Side-chain replacements in a minibinder against Streptomyces recombination endonuclease VII

This site on recombination endonuclease VII from Streptomyces asks a binder to cover hydrophobic side chains that lie among charged ones of both signs, on a surface made of helices, loops and strands. Shielding the first kind from water is generally favorable, while burying the second without a partner is costly. The binder is a helical miniprotein of 72 residues.

Target sequence: MTEAERDTLIASQRGLCVICLDAPPVHVDHCHKTGSVRGVLCFNCNSAIGKLRDDPEVGRRAVAYLEGNSWKPTLVAPGVYQLPS

Starting binder sequence: PSREEVDEEMDDAAELFREAKRKEGAISSKEMLITLLKLIVLYFEYNQGADLEEISREISEIRKFLKEKLAQ

This is the structural model for those sequences.
Amino acid sequence: MTEAERDTLIASQRGLCVICLDAPPVHVDHCHKTGSVRGVLCFNCNSAIGKLRDDPEVGRRAVAYLEGNSWKPTLVAPGVYQLPS
Amino acid sequence: PSREEVDEEMDDAAELFREAKRKEGAISSKEMLITLLKLIVLYFEYNQGADLEEISREISEIRKFLKEKLAQ
């Protein structure tokens, strides 16, 4: 990808990360399978994609966990924990 | 919906998310994380050629949520 092509892509994203629109775009992201450029990402979003292993199912499981679970159990008896509903 | 329409919808959702993050008290830290993860998942699915109607529906739910939070 040329510098001019990169600059054009960044302009099409309003000069910001294509996912969050809230941080400088610094990493050109490519589809693992096709090699096609998907967008230019900020450091945080690029790192998050890596943690999810470029796998939407991992991301969906993380969302379901956060929406459906408490991550801070409540102690309701000695040695007994109950998750909030 | 066309690819261009979905592009616009994704941009609108990200812009609403930015606004919600900057408005004091609009969304919690948990809500921020959930919303960011949803946007990342949609980015993956969009770039993998998922059904545009399904993507548009998911975007619409995110935009509705964010608009409600911004209206408070």
């Amino acid at each position: 990808m040329t510098e001019a092509e990169r600059d054009t892509l960044i302009a099409s994203q309003r000069g910001l990360c294509v996912i969050c629109l809230d941080a400088p775009p610094v990493h050109v992201d490519h589809c693992h399978k096709t090699g096609s450029v998907r967008g230019v990402l900020c450091f945080n979003c690029n790192s998050a994609i890596g943690k999810l292993r470029d796998d939407p199912e991992v991301g969906r499981r993380a969302v379901a966990y956060l929406e459906g679970n408490s991550w801070k159990p409540t102690l309701v008896a000695p040695g007994v924990y109950q998750l909030p509903s | 919906p066309s690819r261009e329409e979905v592009d616009e919808e994704m941009d609108d959702a990200a812009e609403l998310f930015r606004e919600a993050k900057r408005k004091e008290g609009a969304i919690s830290s948990k809500e921020m994380l959930i919303t960011l993860l949803k946007l990342i998942v949609l980015y993956f699915e969009y770039n993998q050629g998922a059904d545009l109607e399904e993507i548009s529906r998911e975007i619409s739910e995110i935009r509705k949520f964010l608009k409600e939070k911004l209206a408070q």

Nothing here is measured in a laboratory: the structures are predictions, and each effect is judged from a computed assessment of the interface. Each design makes one replacement in the incumbent, meaning the best design so far, and is compared with it.

1. I40V shortens an isoleucine in the binder's second helix that rests against target I19. The design is predicted to bind more weakly, and the starting sequence remains the incumbent. The complex cannot be placed reliably, so valine's contacts are unknown, but the missing methyl group may leave a hydrophobic contact underfilled.

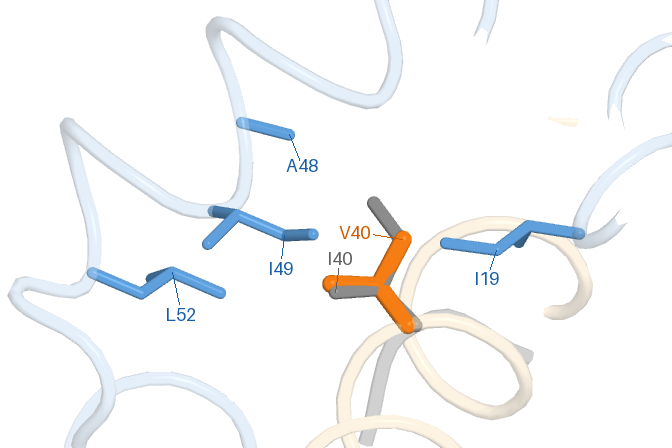
Binder I40V is shown with target I19, A48, I49 and L52, with the old side chain gray, the new one orange and the target's residues blue. Throughout, dashed lines are the polar contacts of just the one model drawn; some don't hold up in repeat predictions, and the text doesn't count them.

2. K38Q puts a neutral amide in place of a second-helix lysine that lies along target V63 and forms a salt bridge with target E67. The modelled interaction gets weaker, so lysine stays. No dependable bound structure emerges. Loss of the charge pair is a plausible cause, since glutamine can hydrogen-bond but cannot balance a carboxylate's charge.

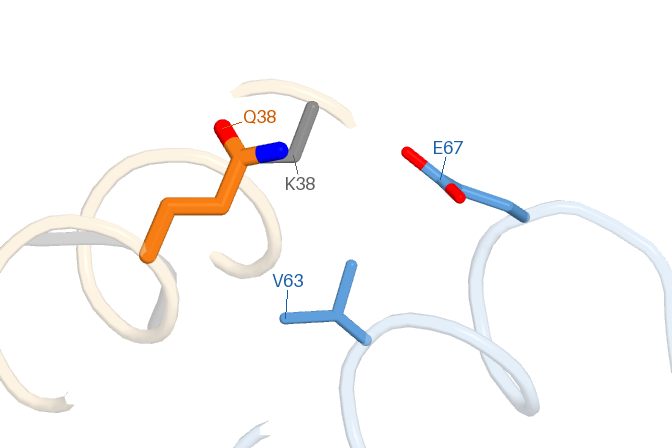
Binder K38Q appears beside target V63 and E67.

3. E19R reverses the charge of a first-helix glutamate that has no persistent contact with the target. Predicted binding is essentially unchanged, and the incumbent stands. Arginine finds no lasting partner either. Elsewhere, binder E15 loses its salt bridge to target R14 and binder E45 loses contact with target P56, at no evident net cost.

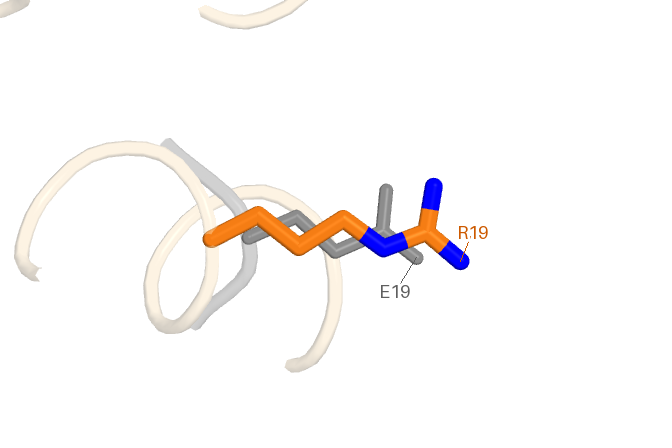
Binder E19R is shown with no target residue near enough to draw.

4. D12I exchanges a first-helix aspartate, also without a regular target contact, for a branched hydrophobic residue. The modelled interface holds level, and the replacement is not kept. Isoleucine does not engage the target, although binder F44 gains a contact with target R38. Added hydrophobic surface presumably offers little unless it meets something to cover.

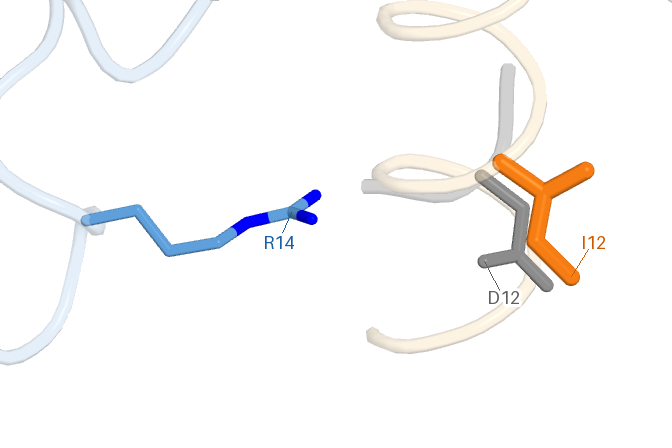
Binder D12I is drawn with target R14.

5. D11M places a long, flexible, nonpolar side chain in the first helix, where aspartate only grazes target R14 and L21. This design is expected to be a much stronger binder and becomes the incumbent. Methionine settles against target Q13, R14 and L21. Binder E8 and D12 gain salt bridges to target R14, and binder A14 reaches target C20, while binder K21 and Y43 lose packing against target D22 and I49, respectively. Methionine probably fills space that aspartate leaves open, and may help position target R14 for the neighboring acids.

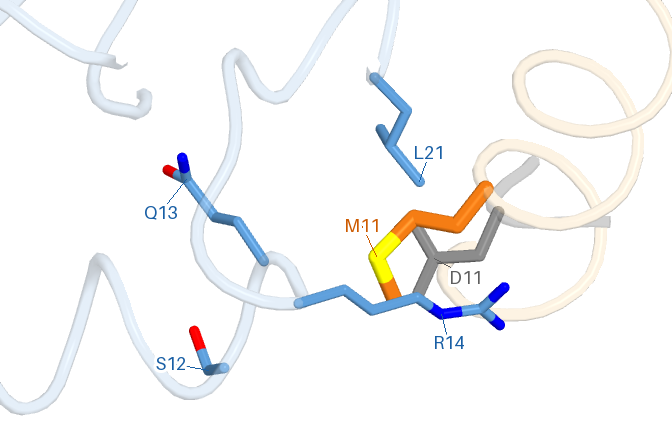
Binder D11M is shown among target S12, Q13, R14 and L21.

6. L39P introduces proline into the second helix at a leucine that has only marginal contact with target I19. The replacement is predicted to destabilize the complex severely and is dropped. The bound arrangement is too uncertain to read. Proline lacks the backbone amide hydrogen that a helix relies on, so the likely cause is distortion of a helix that carries much of the interface.

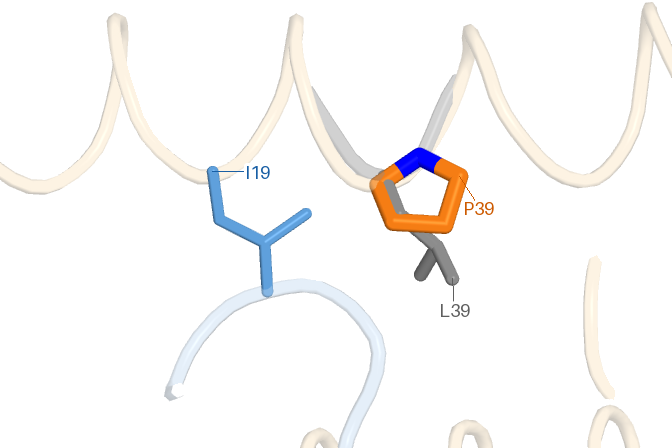
Binder L39P appears with target I19.

7. R22K keeps the positive charge of a first-helix arginine that forms a salt bridge with target D22. The modelled interaction is about as strong as before, and the incumbent keeps arginine. Lysine makes no sustained target contact, and binder I40 loses touch with target I49. This bridge seems dispensable, perhaps because binder R18 and K21 also meet target D22.

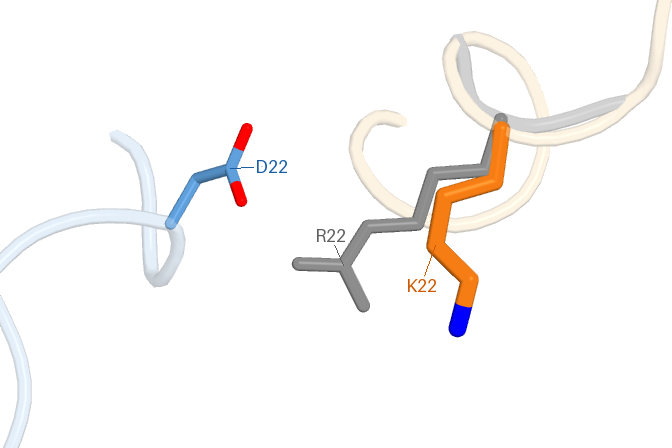
Binder R22K is drawn beside target D22.

8. A14L enlarges a first-helix alanine that sits against target C20 and L21. The modelled interface deteriorates sharply, and alanine is retained. Leucine touches target L21 but not C20. Binder E8 and D12 lose their bridges to target R14, and binder Y43 loses contact with target L41. There is probably too little room here, so the larger side chain shifts the helix against the target loop.

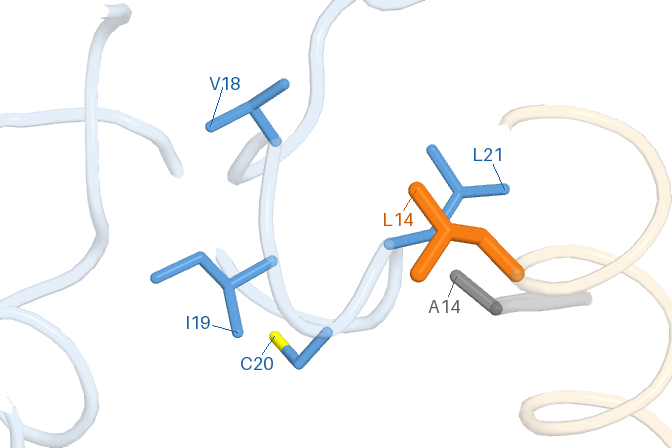
Binder A14L is shown with target V18, I19, C20 and L21.

9. D12N removes the charge from a first-helix aspartate that, in the incumbent, now pairs with target R14. The design is predicted to bind about as tightly and is not carried forward. Asparagine hydrogen-bonds to the same arginine, which may be enough to stand in for the salt bridge.

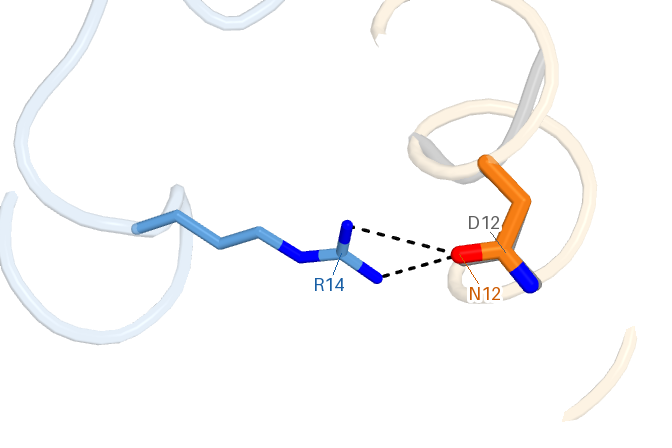
Binder D12N appears next to target R14.

10. I40L moves the branch point of the second-helix isoleucine, which in the incumbent contacts target I19, I49 and L52. The design is expected to be a weaker binder, so isoleucine stays. Leucine keeps target I19 and L52 but misses I49. Binder L37 and Y43 pick up target L52 and I49, respectively, while binder Q48 loses a hydrogen bond to the backbone of target D54. Taken with I40V, this suggests that both size and shape matter here.

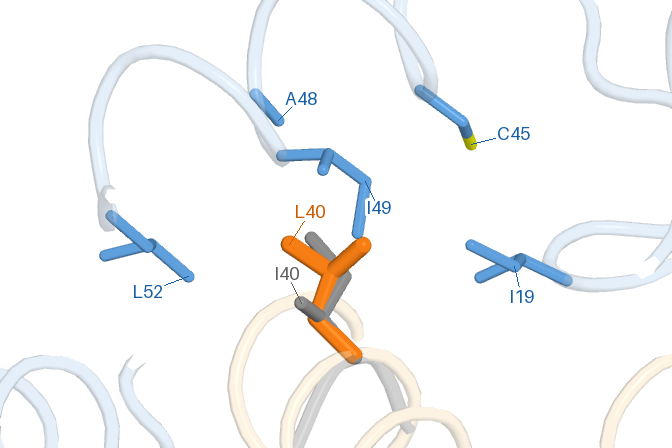
Binder I40L is drawn among target I19, C45, A48, I49 and L52.

11. K21A trims to a methyl group the first-helix lysine that forms a salt bridge with target D22. The design is predicted to bind far more weakly and is set aside. Alanine has no lasting target contact. Binder V41 also loses contact with target P56, and binder Q48 its bond to the backbone of target D54. The contrast with R22K suggests that K21 is the more important partner for target D22, although R22K preserves a charge and K21A removes one.

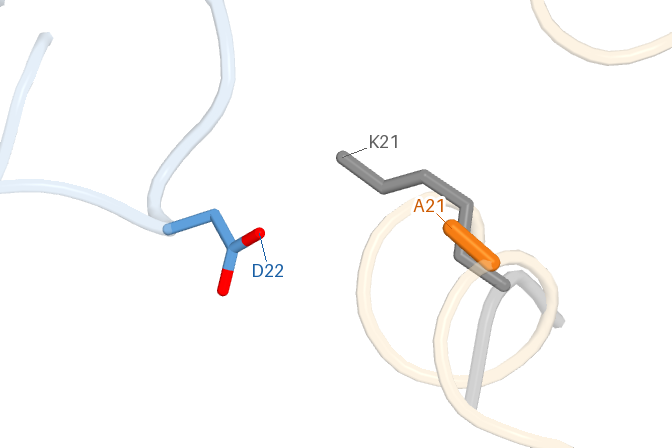
Binder K21A is shown with target D22.

12. D7R puts a long, positive side chain early in the first helix, where aspartate makes no consistent target contact. The modelled interaction gets much stronger, and the new incumbent carries D7R/D11M. Arginine hydrogen-bonds to target S12, including its backbone, while binder Y43 loses contact with target L41. Arginine's reach and hydrogen-bond donors probably extend the interface to groups that aspartate cannot engage.

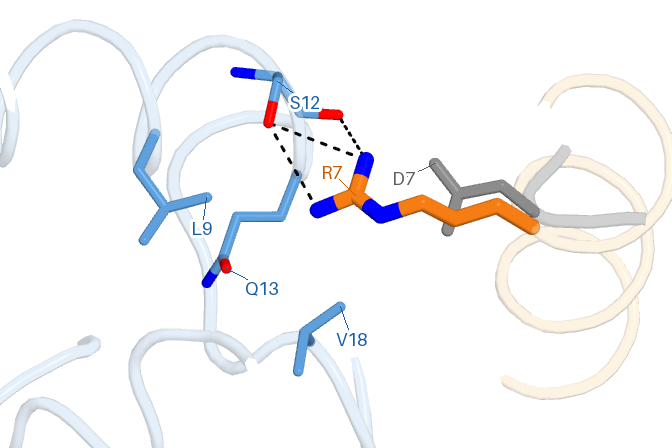
Binder D7R appears with target L9, S12, Q13 and V18.

13. M11S substitutes a small polar residue for the first-helix methionine, which now lies against target Q13, R14, V18 and L21. The design is expected to be a far weaker binder, and methionine is kept. Serine merely brushes target R14 and L21. Binder Y43 regains target L41, and binder Q48 loses its bond to the backbone of target D54. Serine and aspartate both fare poorly here, which argues that methionine contributes through nonpolar bulk rather than simply by lacking a charge.

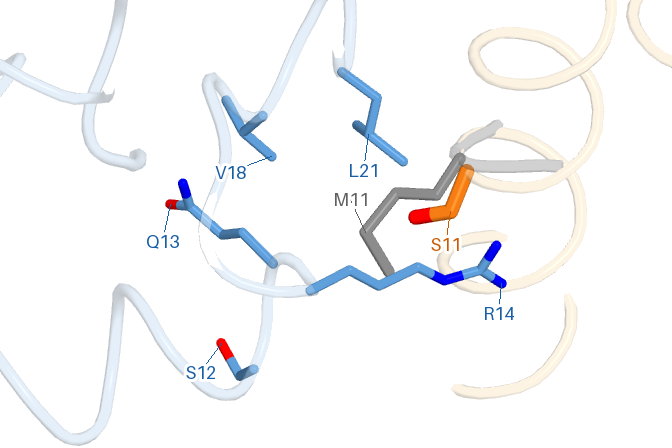
Binder M11S is drawn with target S12, Q13, R14, V18 and L21.

14. F44L puts a smaller aliphatic side chain in place of a second-helix phenylalanine that contacts target I49, L52, D54, D55 and P56. The replacement is predicted to stabilize the complex and joins the incumbent. Leucine retains target I49, D54 and P56, and binder Y43 gains target L41 and I49. Binder L37 and I40 lose target A62 and I49, respectively, and binder Q48 loses its bond to the backbone of target D54. Removing the ring may let Y43 seat better, but these mixed changes do not clearly explain the gain.

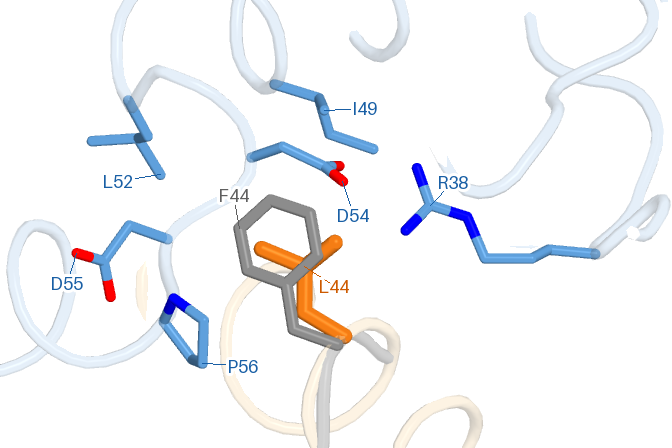
Binder F44L is shown among target R38, I49, L52, D54, D55 and P56.

15. L33F brings an aromatic ring to a second-helix position where leucine leans on target L66. The modelled interface neither improves nor deteriorates appreciably, so leucine remains. Phenylalanine meets the same target residue, suggesting that either hydrophobic side chain can serve.

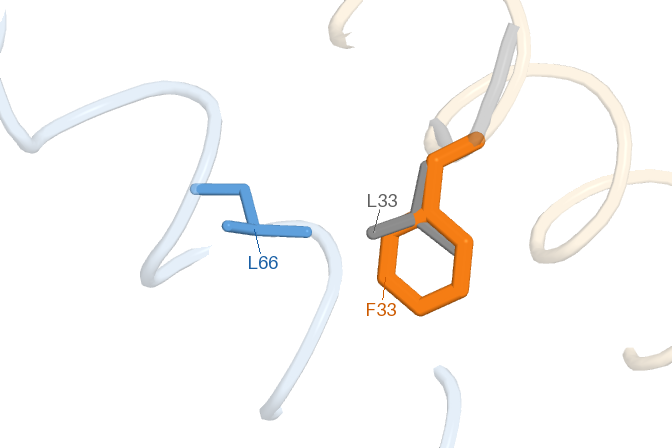
Binder L33F appears beside target L66.

16. A14Q gives a longer, polar side chain to the first-helix position where alanine abuts target C20 and L21. The modelled interaction gets much weaker, and the incumbent stands. Glutamine hydrogen-bonds to the backbone of target V18 and I19 and touches I19 and L21, but not C20. Binder M11 loses target V18, while binder D12 loses its bridge to target R14 and binder E15 its packing there. As with leucine, extra bulk probably disturbs the neighbors, and the new hydrogen bonds do not appear to compensate.

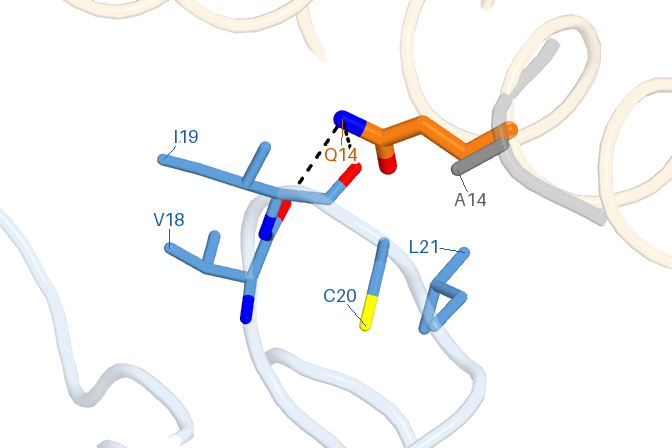
Binder A14Q is drawn with target V18, I19, C20 and L21.

The best design of the series is design 14, D7R/D11M/F44L. It is predicted to bind far more tightly than the starting sequence, and its interface is modelled with confidence.

Final binder sequence: PSREEVREEMMDAAELFREAKRKEGAISSKEMLITLLKLIVLYLEYNQGADLEEISREISEIRKFLKEKLAQ

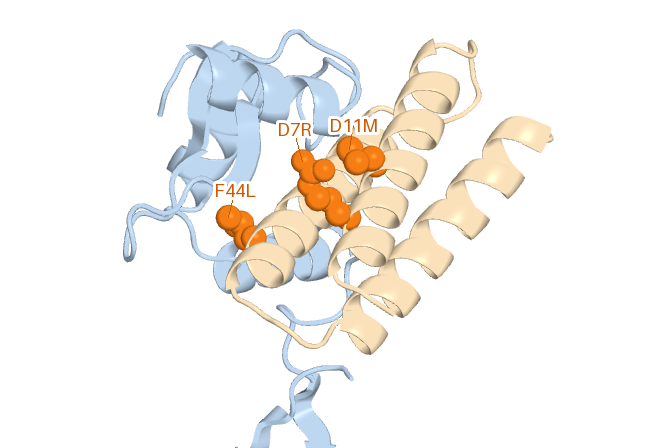
The whole final complex is shown with the target pale blue, the binder pale orange and the side chains of D7R/D11M/F44L as orange spheres.

Along the binder's first helix, the predictions favor a long hydrogen-bond donor such as R7 to reach target S12, a long nonpolar residue such as M11 against target Q13, R14, V18 and L21, and a small one such as A14 beside target C20 and L21. They also favor a positive K21 opposite target D22. Binder positions 12, 19 and 22 tolerate the replacements tried.

Along the second helix, they favor a positive K38 opposite target E67, isoleucine at position 40 against target I19, and leucine over phenylalanine at position 44, while position 33 accepts either of those last two. Binder Y43 spans target V18, I19, D29, R38, L41 and I49, and binder E45 and E58 pair with target R60, but no replacement tests these positions. The predictions argue against bulk at binder position 14, short polar residues at 11, loss of the lysines at 21 and 38, valine or leucine at 40, and proline within the second helix.